Reshaping a nanobody against the flagellar protein FlgN

The target is the flagellar protein FlgN from Hahella, or possibly one domain of it. The binder is a 113-residue nanobody, numbered sequentially along its chain rather than by an antibody scheme.

Target sequence: MNTLEAQRCRLQEELALAEKELEELLRTPNPNKTMVNFYSDLLVRNRELIRMIDTHLSQSSHWITDRANSIAKLADGVA

Starting nanobody: DVQLVESGGGLVQPGGSLRLSCAASESLSIFFVMAWYRQGPGEQRELVAVISLPGFSSYADSVKGRFTISRDNAKNMVYLLMSNLRPEDTAVYYCNRGTKPPWGQGTQVTVSS

In silico complex, binder last:
């Protein structure tokens, strides 16, 4: 079973790969239309899914953010 | 080394159907993209269909609505279901993990009356 964080990580990795591949394709003359459409549609899809996951995680991460801020204040005082 | 073995080609009449299979020697889950290409006599290899690991797919305009790519990651298989075949579909069909060598031997599809 995969957590939402793990799913987000995979979607982000797919995004990075698709962005790189699409950039390389668009630099060639007459890039393959099917491959351009494939990566373009994948980028749109994965960005949308990540946005949905981030919205959900934001709603449940309130206490984590408060805890991280507390830790940051302690580290700042060490200097 | 990953080996990809294509099979399922043959002689078929126009309007007929075939299902091509691609067997991988390693787990397909390590390959984000799998694709089918074809090469007709004296022609360059052309992309026919592409599918991502989660199952998102795209097709060349010449085969849209007639061909379906699928992958079964548990069985390490990629498929190309070809319907309403035409003489122009005659080619050697190759399975590949993107656009990168090496290429396999392929499987011959011949559409002839």
């Amino acid at each position: 079973m995969n957590t939402l964080e793990a799913q987000r990580c995979r979607l982000q990795e797919e995004l990075a790969l698709a962005e790189k591949e699409l950039e390389e394709l668009l630099r060639t003359p007459n890039p393959n239309k099917t491959m351009v459409n494939f990566y373009s549609d994948l980028l749109v899809r994965n960005r949308e899914l990540i946005r949905m996951i981030d919205t959900h995680l934001s709603q449940s991460s309130h206490w984590i953010t408060d805890r991280a801020n507390s830790i940051a204040k302690l580290a700042d005082g060490v200097a | 080394d990953v080996q990809l073995v294509e099979s399922g080609g043959g002689l078929v009449q126009p309007g007929g159907s075939l299902r091509l299979s691609c067997a991988a020697s390693e787990s397909l889950s390590i390959f984000f993209v799998m694709a089918w290409y074809r090469q007709g006599p004296g022609e360059q290899r052309e992309l026919v269909a592409v599918i991502s690991l989660p199952g998102f797919s795209s097709y060349a305009d010449s085969v849209k609505g007639r061909f379906t790519i699928s992958r079964d990651n548990a069985k390490n298989m990629v498929y190309l279901l070809m319907s309403n075949l035409r003489p122009e579909d005659t080619a050697v069909y190759y399975c590949n993990r993107g656009t990168k060598p090496p290429w396999g031997q392929g499987t011959q599809v011949t559409v002839s009356s």

The site is mostly helical, with the target's M35, F38 and L42 offering a nonpolar surface near charged E14 and R45. The nanobody meets it through CDR1, CDR2 and part of its framework. Every structure and outcome here is computed, and no affinity is measured. Each trial makes substitutions in the incumbent, the best nanobody so far, and is compared with it.

1. S58→A changes a CDR2 serine resting on the target's F38, while P101→T replaces a CDR3 proline with no lasting target contact. The variant ranks lower. Its placement on FlgN is uncertain, so contacts cannot say which substitution matters.

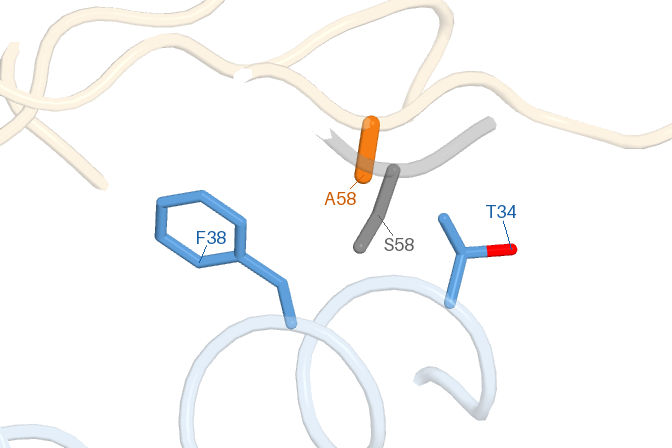
S58→A near the target's T34 and F38, with the old side chain gray, the new one orange and target residues blue. The close-ups each come from a single predicted structure, whose polar contacts are dashed; a bond that most other predictions lack is treated as absent in the text.

2. V50→G, F56→M and S58→Q alter CDR2 residues touching the target's M35 and F38, R45, and F38, respectively. The modelled interface deteriorates, and no reliable arrangement emerges. Glycine removes the side chain at 50, which may leave a gap over a nonpolar patch.

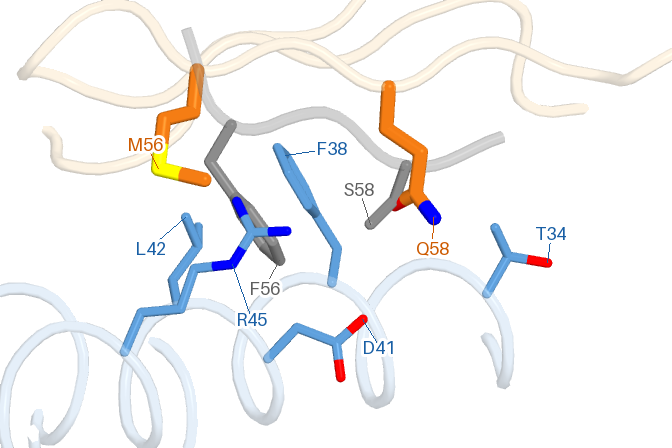
F56→M and S58→Q with the target's T34, F38, D41, L42 and R45.

3. F32→I replaces a CDR1 ring lying against the target's E14, L17 and L42. It comes with S58→L, over target F38, and Y59→F, which grazes target T34. This variant is predicted to bind far worse and has no dependable placement. Nonpolar character alone may not replace the ring's broad face.

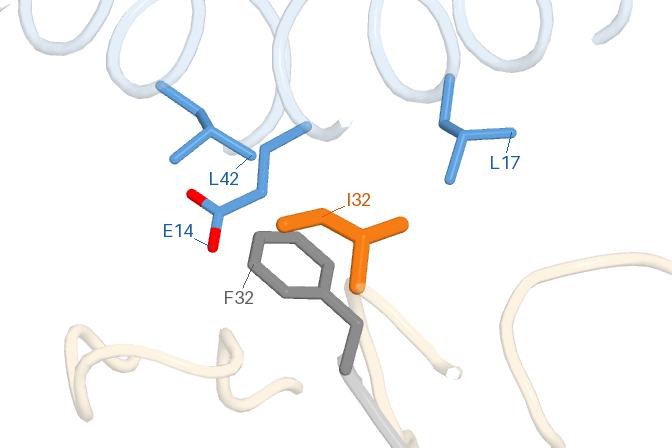
F32→I with the target's E14, L17 and L42.

4. S52→V, P54→N and Y59→T change CDR2 residues that meet the target's F38, E14 and, faintly, T34. The calculation disfavors them and leaves the binding geometry unresolved. Valine could crowd a spot that fits serine, or the loop could miss proline's rigidity.

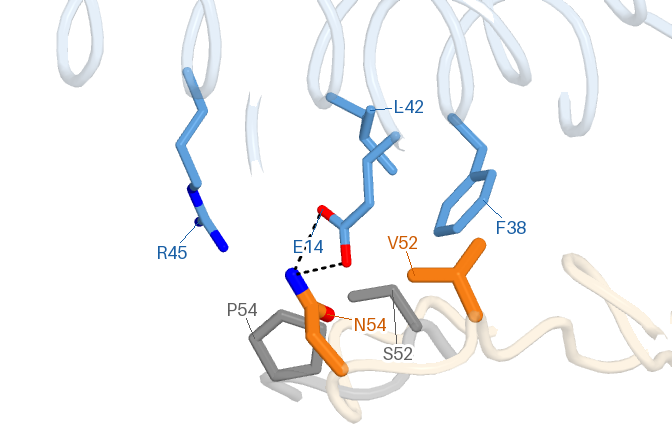
P54→N and S52→V with the target's E14, F38, L42 and R45.

5. F32→H, F56→L and S58→M replace side chains touching the target's E14, L17 and L42, its R45, and its F38, respectively. The design ranks lower, with its position in doubt. Histidine keeps a ring but is smaller and more polar, perhaps a poor match for the target's leucines.

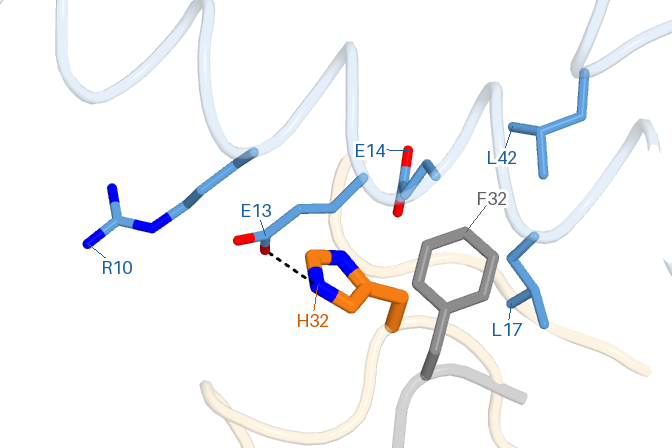
F32→H with the target's R10, E13, E14, L17 and L42.

6. F32→Y adds a hydroxyl to the ring beside the target's L17 and L42, while S52→W and S58→V enlarge serines facing target F38. Together they are predicted to be severely damaging. No trustworthy complex results, though tryptophan in a serine's space is a plausible source of crowding.

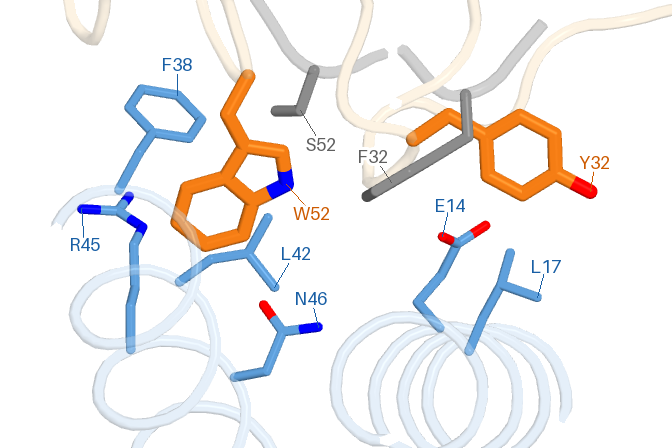
S52→W and F32→Y with the target's E14, L17, F38, L42, R45 and N46.

7. I51→F changes a CDR2 residue that only brushes the target's F38, and S58→I changes one resting against it. The modelled interface deteriorates sharply, leaving no clear placement. Both add bulk, which may keep CDR2 from lying close to the helix.

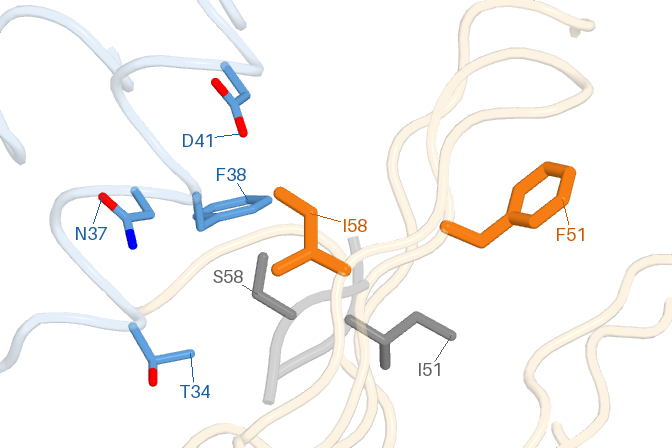
S58→I and I51→F with the target's T34, N37, F38 and D41.

8. S57→N in CDR2 and T99→P in CDR3 replace residues with marginal contacts, to the target's F38 and M35 respectively. The pair ranks far lower, without a settled orientation. Such light contacts do not explain the drop; proline might distort CDR3.

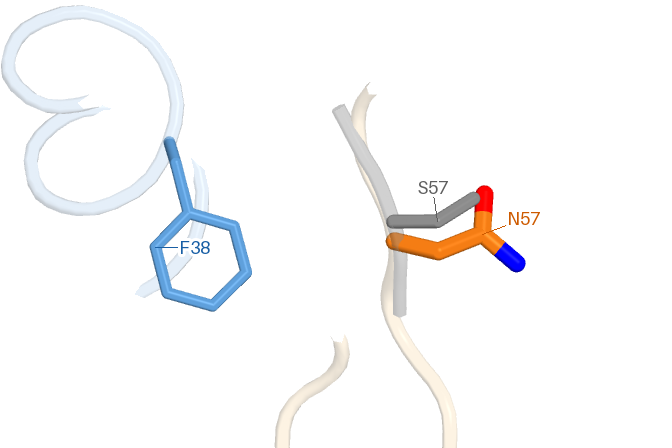
S57→N beside the target's F38.

9. F32→L, S58→G and T99→L affect the ring against the target's E14, L17 and L42, the serine on its F38, and the threonine skimming its M35. The calculation strongly disfavors the set and cannot place it reliably. Losing the ring is again a suspect, as is glycine's flexibility.

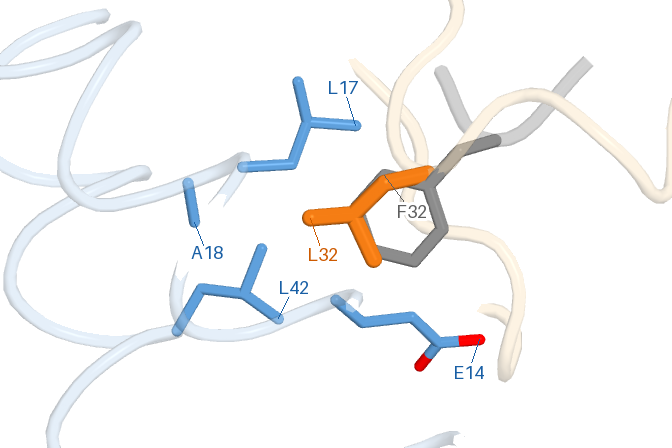
F32→L with the target's E14, L17, A18 and L42.

10. V33→T changes a CDR1 valine touching the target's F38 and Y39, and Y59→L changes the tyrosine grazing target T34. The modelled interface improves, and this becomes the incumbent. T33 hydrogen-bonds to the target's E21 and Y39, while L59 still only skims T34. Elsewhere, binder F32 gains target A18, binder F56 gains target L42, and binder K100 forms a salt bridge with target E24. Threonine resembles valine in shape but offers these polar neighbors a hydroxyl, a likely benefit, although the two substitutions are not tested separately.

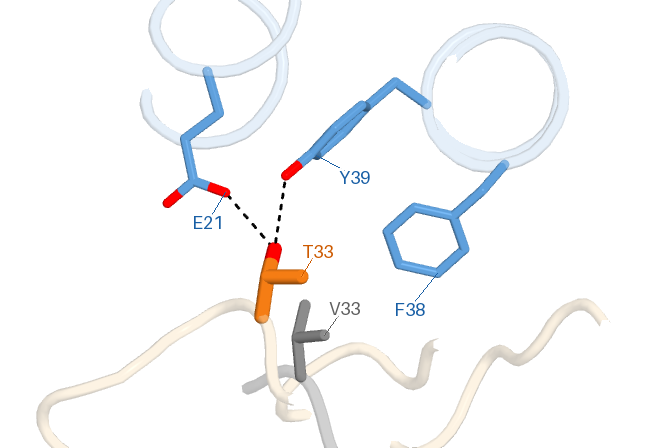
V33→T with the target's E21, F38 and Y39.

11. V50→L, S52→D and S57→N all sit by the target's F38, with V50 also touching target M35 and S57 making only slight contact. The variant is predicted to bind much worse, and its geometry is uncertain. Aspartate may be costly to bury against an aromatic ring, and leucine may not fit.

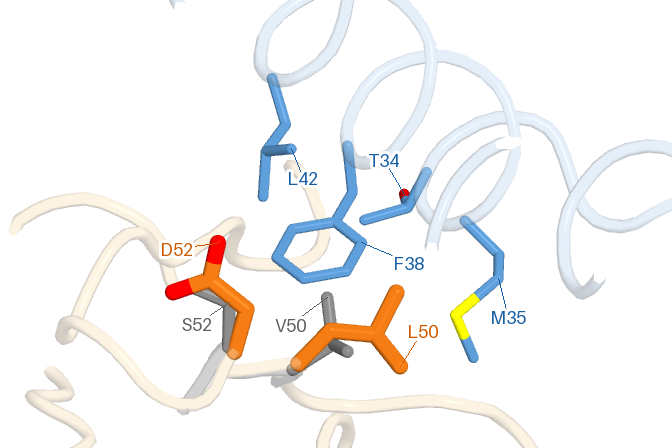
S52→D and V50→L, laid onto the incumbent's pose, with the target's T34, M35, F38 and L42.

12. F32→P removes the ring spanning the target's E14, L17, A18 and L42, and F56→L removes the one against its F38, D41, L42 and R45. The design ranks lower. P32 reaches only L17, and L56 loses F38. Binder T33 now rests on target F38 but loses its hydrogen bonds, and a salt bridge from binder D61 to target K33 appears as that from K100 to E24 goes. Smaller side chains seem to cover less and loosen nearby polar contacts.

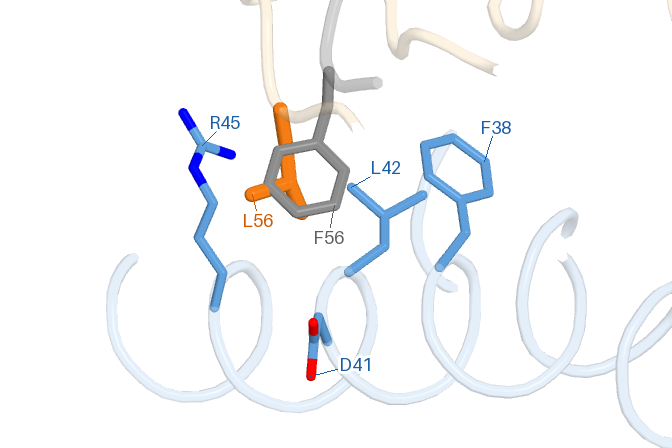
F56→L with the target's F38, D41, L42 and R45.

13. S52→Y and S57→T replace serines that respectively press on and brush the target's F38. They are predicted to be highly damaging, with no credible placement. Tyrosine may simply be too large for the space at 52.

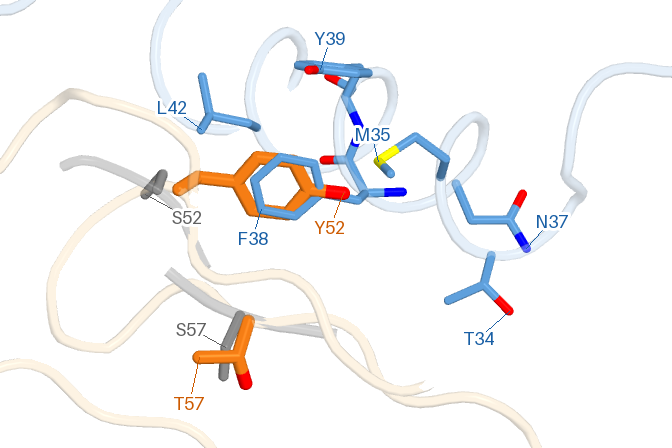
S52→Y and S57→T, laid onto the incumbent's pose, with the target's T34, M35, N37, F38, Y39 and L42.

14. T33→V reverts the residue hydrogen-bonded to the target's E21 and Y39, alongside S57→V and L59→V, at the fringes of target F38 and T34. The variant ranks far lower and its orientation is unclear. Valine cannot make those bonds, which supports a role for the hydroxyl without isolating it.

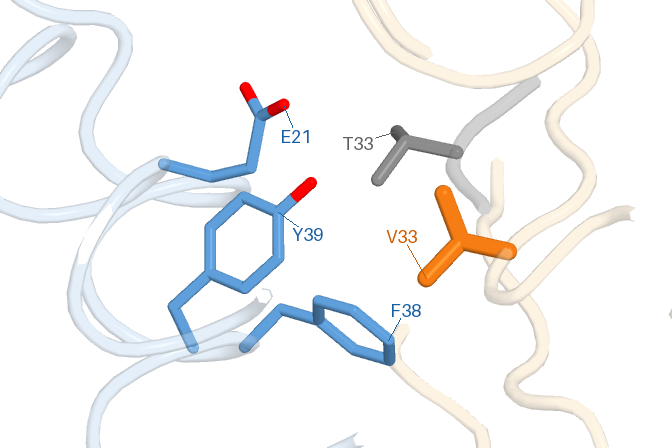
T33→V with the target's E21, F38 and Y39.

15. P54→D changes the proline on the target's E14, while S57→T and S58→A change serines near and against its F38. The calculation disfavors the combination. D54 forms a salt bridge with target R45, A58 touches target M35 and F38, and T57 stays peripheral, but the nanobody shifts. Its I30, F32 and T33 pick up the target's R10, L11 and F38, while F32 leaves L17, A18 and L42. The new charge pair apparently does not repay that loss.

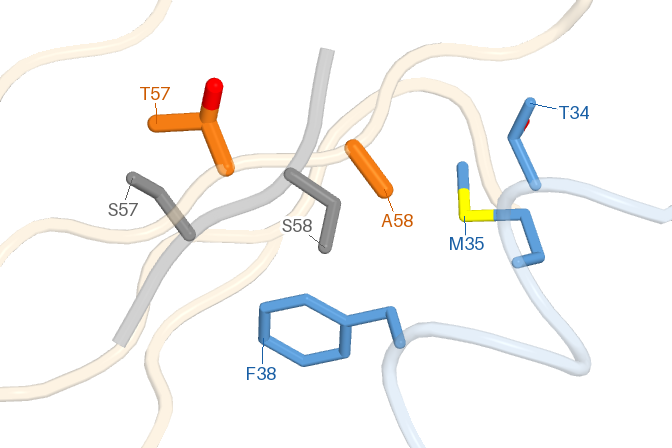
S58→A and S57→T with the target's T34, M35 and F38.

16. F32→L replaces the ring on the target's E14, L17, A18 and L42, and S52→Y replaces the serine on its F38. The modelled interface deteriorates greatly, with no firm placement. Reduced coverage at 32 and crowding at 52 could both contribute.

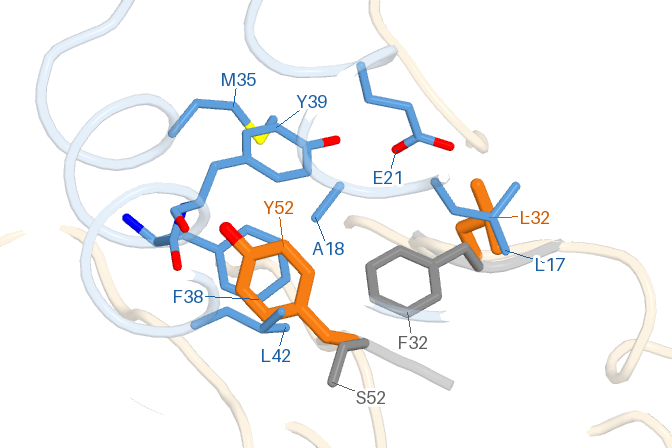
F32→L and S52→Y, laid onto the incumbent's pose, with the target's L17, A18, E21, M35, F38, Y39 and L42.

17. S52→V and L59→S change residues on the target's F38 and just reaching its T34, and K100→Y replaces the CDR3 lysine paired with target E24. This design is predicted to bind far worse, and its position is unresolved. Tyrosine cannot keep the salt bridge, but enlarging 52 is an equally plausible cause.

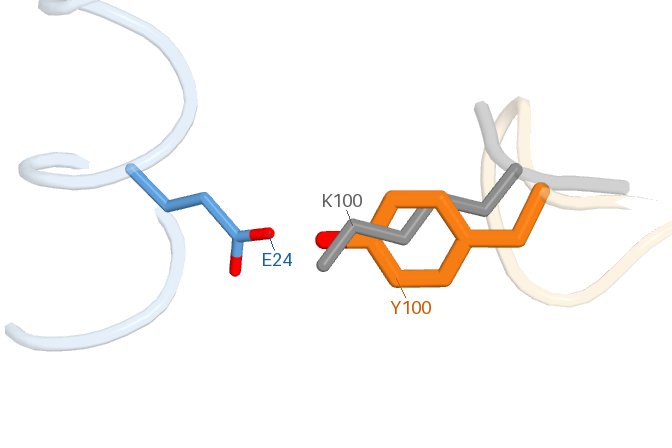
K100→Y, laid onto the incumbent's pose, beside the target's E24.

18. I51→W, S52→Y and P54→Y put aromatic rings where CDR2 grazes the target's F38, rests on it, and meets its E14. The calculation strongly disfavors them and finds no convincing arrangement. So much bulk probably cannot fit in this closely apposed loop.

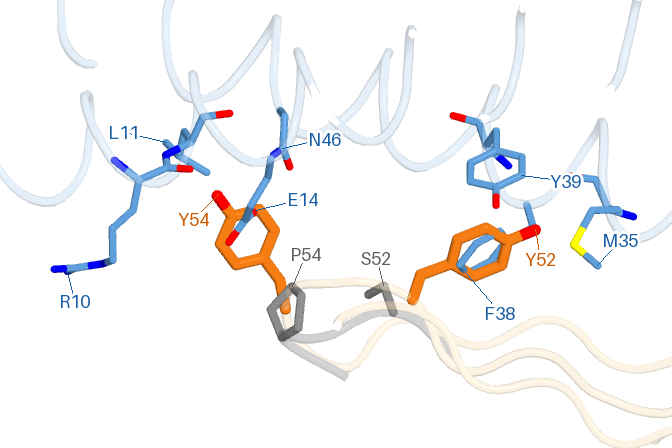
S52→Y and P54→Y, laid onto the incumbent's pose, with the target's R10, L11, E14, M35, F38, Y39 and N46.

19. S58→A changes the serine on the target's F38. In CDR3, G98→P replaces a glycine with no lasting contact, and T99→L a threonine skimming target M35. The variant ranks far higher and becomes the incumbent. A58 keeps F38, P98 rests on M35, and L99 reaches the target's E24, L25 and T28; binder T33 also settles against F38. Proline may stiffen CDR3 while leucine extends its nonpolar reach. Both S58→A and T99→L appeared in lower-ranked variants, so context seems to matter, and no substitution earns the credit alone.

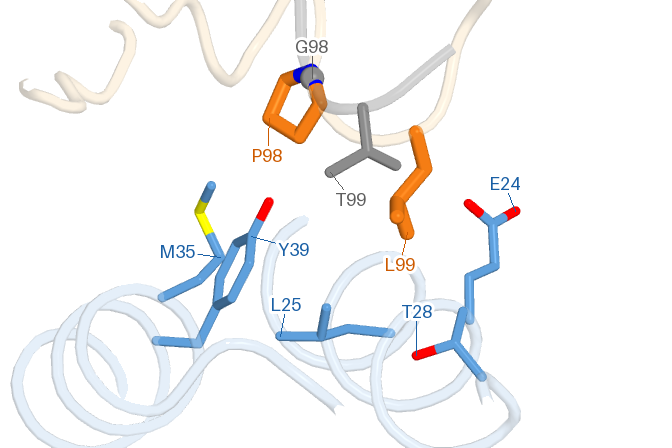
T99→L and G98→P with the target's E24, L25, T28, M35 and Y39.

The best design overall is that of trial 19, carrying V33→T, S58→A, Y59→L, G98→P and T99→L. It is predicted to bind far better than the start, with a confidently modelled interface.

Final nanobody: DVQLVESGGGLVQPGGSLRLSCAASESLSIFFTMAWYRQGPGEQRELVAVISLPGFSALADSVKGRFTISRDNAKNMVYLLMSNLRPEDTAVYYCNRPLKPPWGQGTQVTVSS

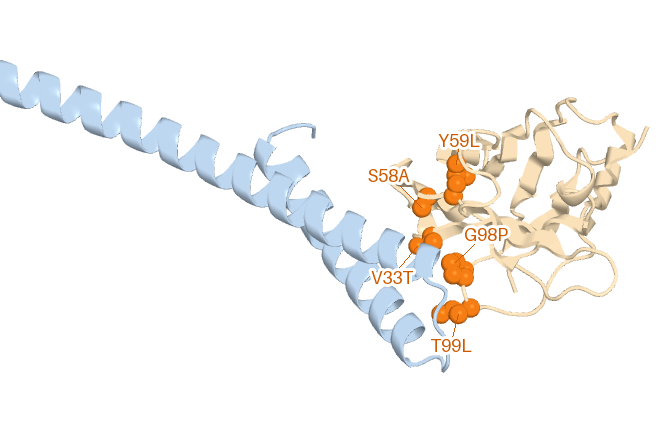
The final complex, with the target pale blue, the binder pale orange and side chains that differ from the start as orange spheres.

What does FlgN want from a binder? The predictions favor close, largely nonpolar contact around its M35 and F38. The binder supplies this with V50, small side chains at 52 and 58, and framework L47, which spans the target's N32, T34 and M35. They also favor phenylalanine at binder 32, across the target's E14, L17, A18, E21 and L42, and at 56, against its F38, D41 and L42, with binder P54 on target E14. At binder 33, a small hydroxyl-bearing side chain suits the target's E21 and Y39. In CDR3, proline at 98 with leucine at 99 extends the interface from target M35 to E24, L25 and T28.

The calculation disfavors every variant that replaces F32, enlarges S52 or puts anything larger than alanine at 58, and a new salt bridge does not rescue a design that gives up its nonpolar contacts. Since substitutions always come in groups, these preferences are inferences from combinations.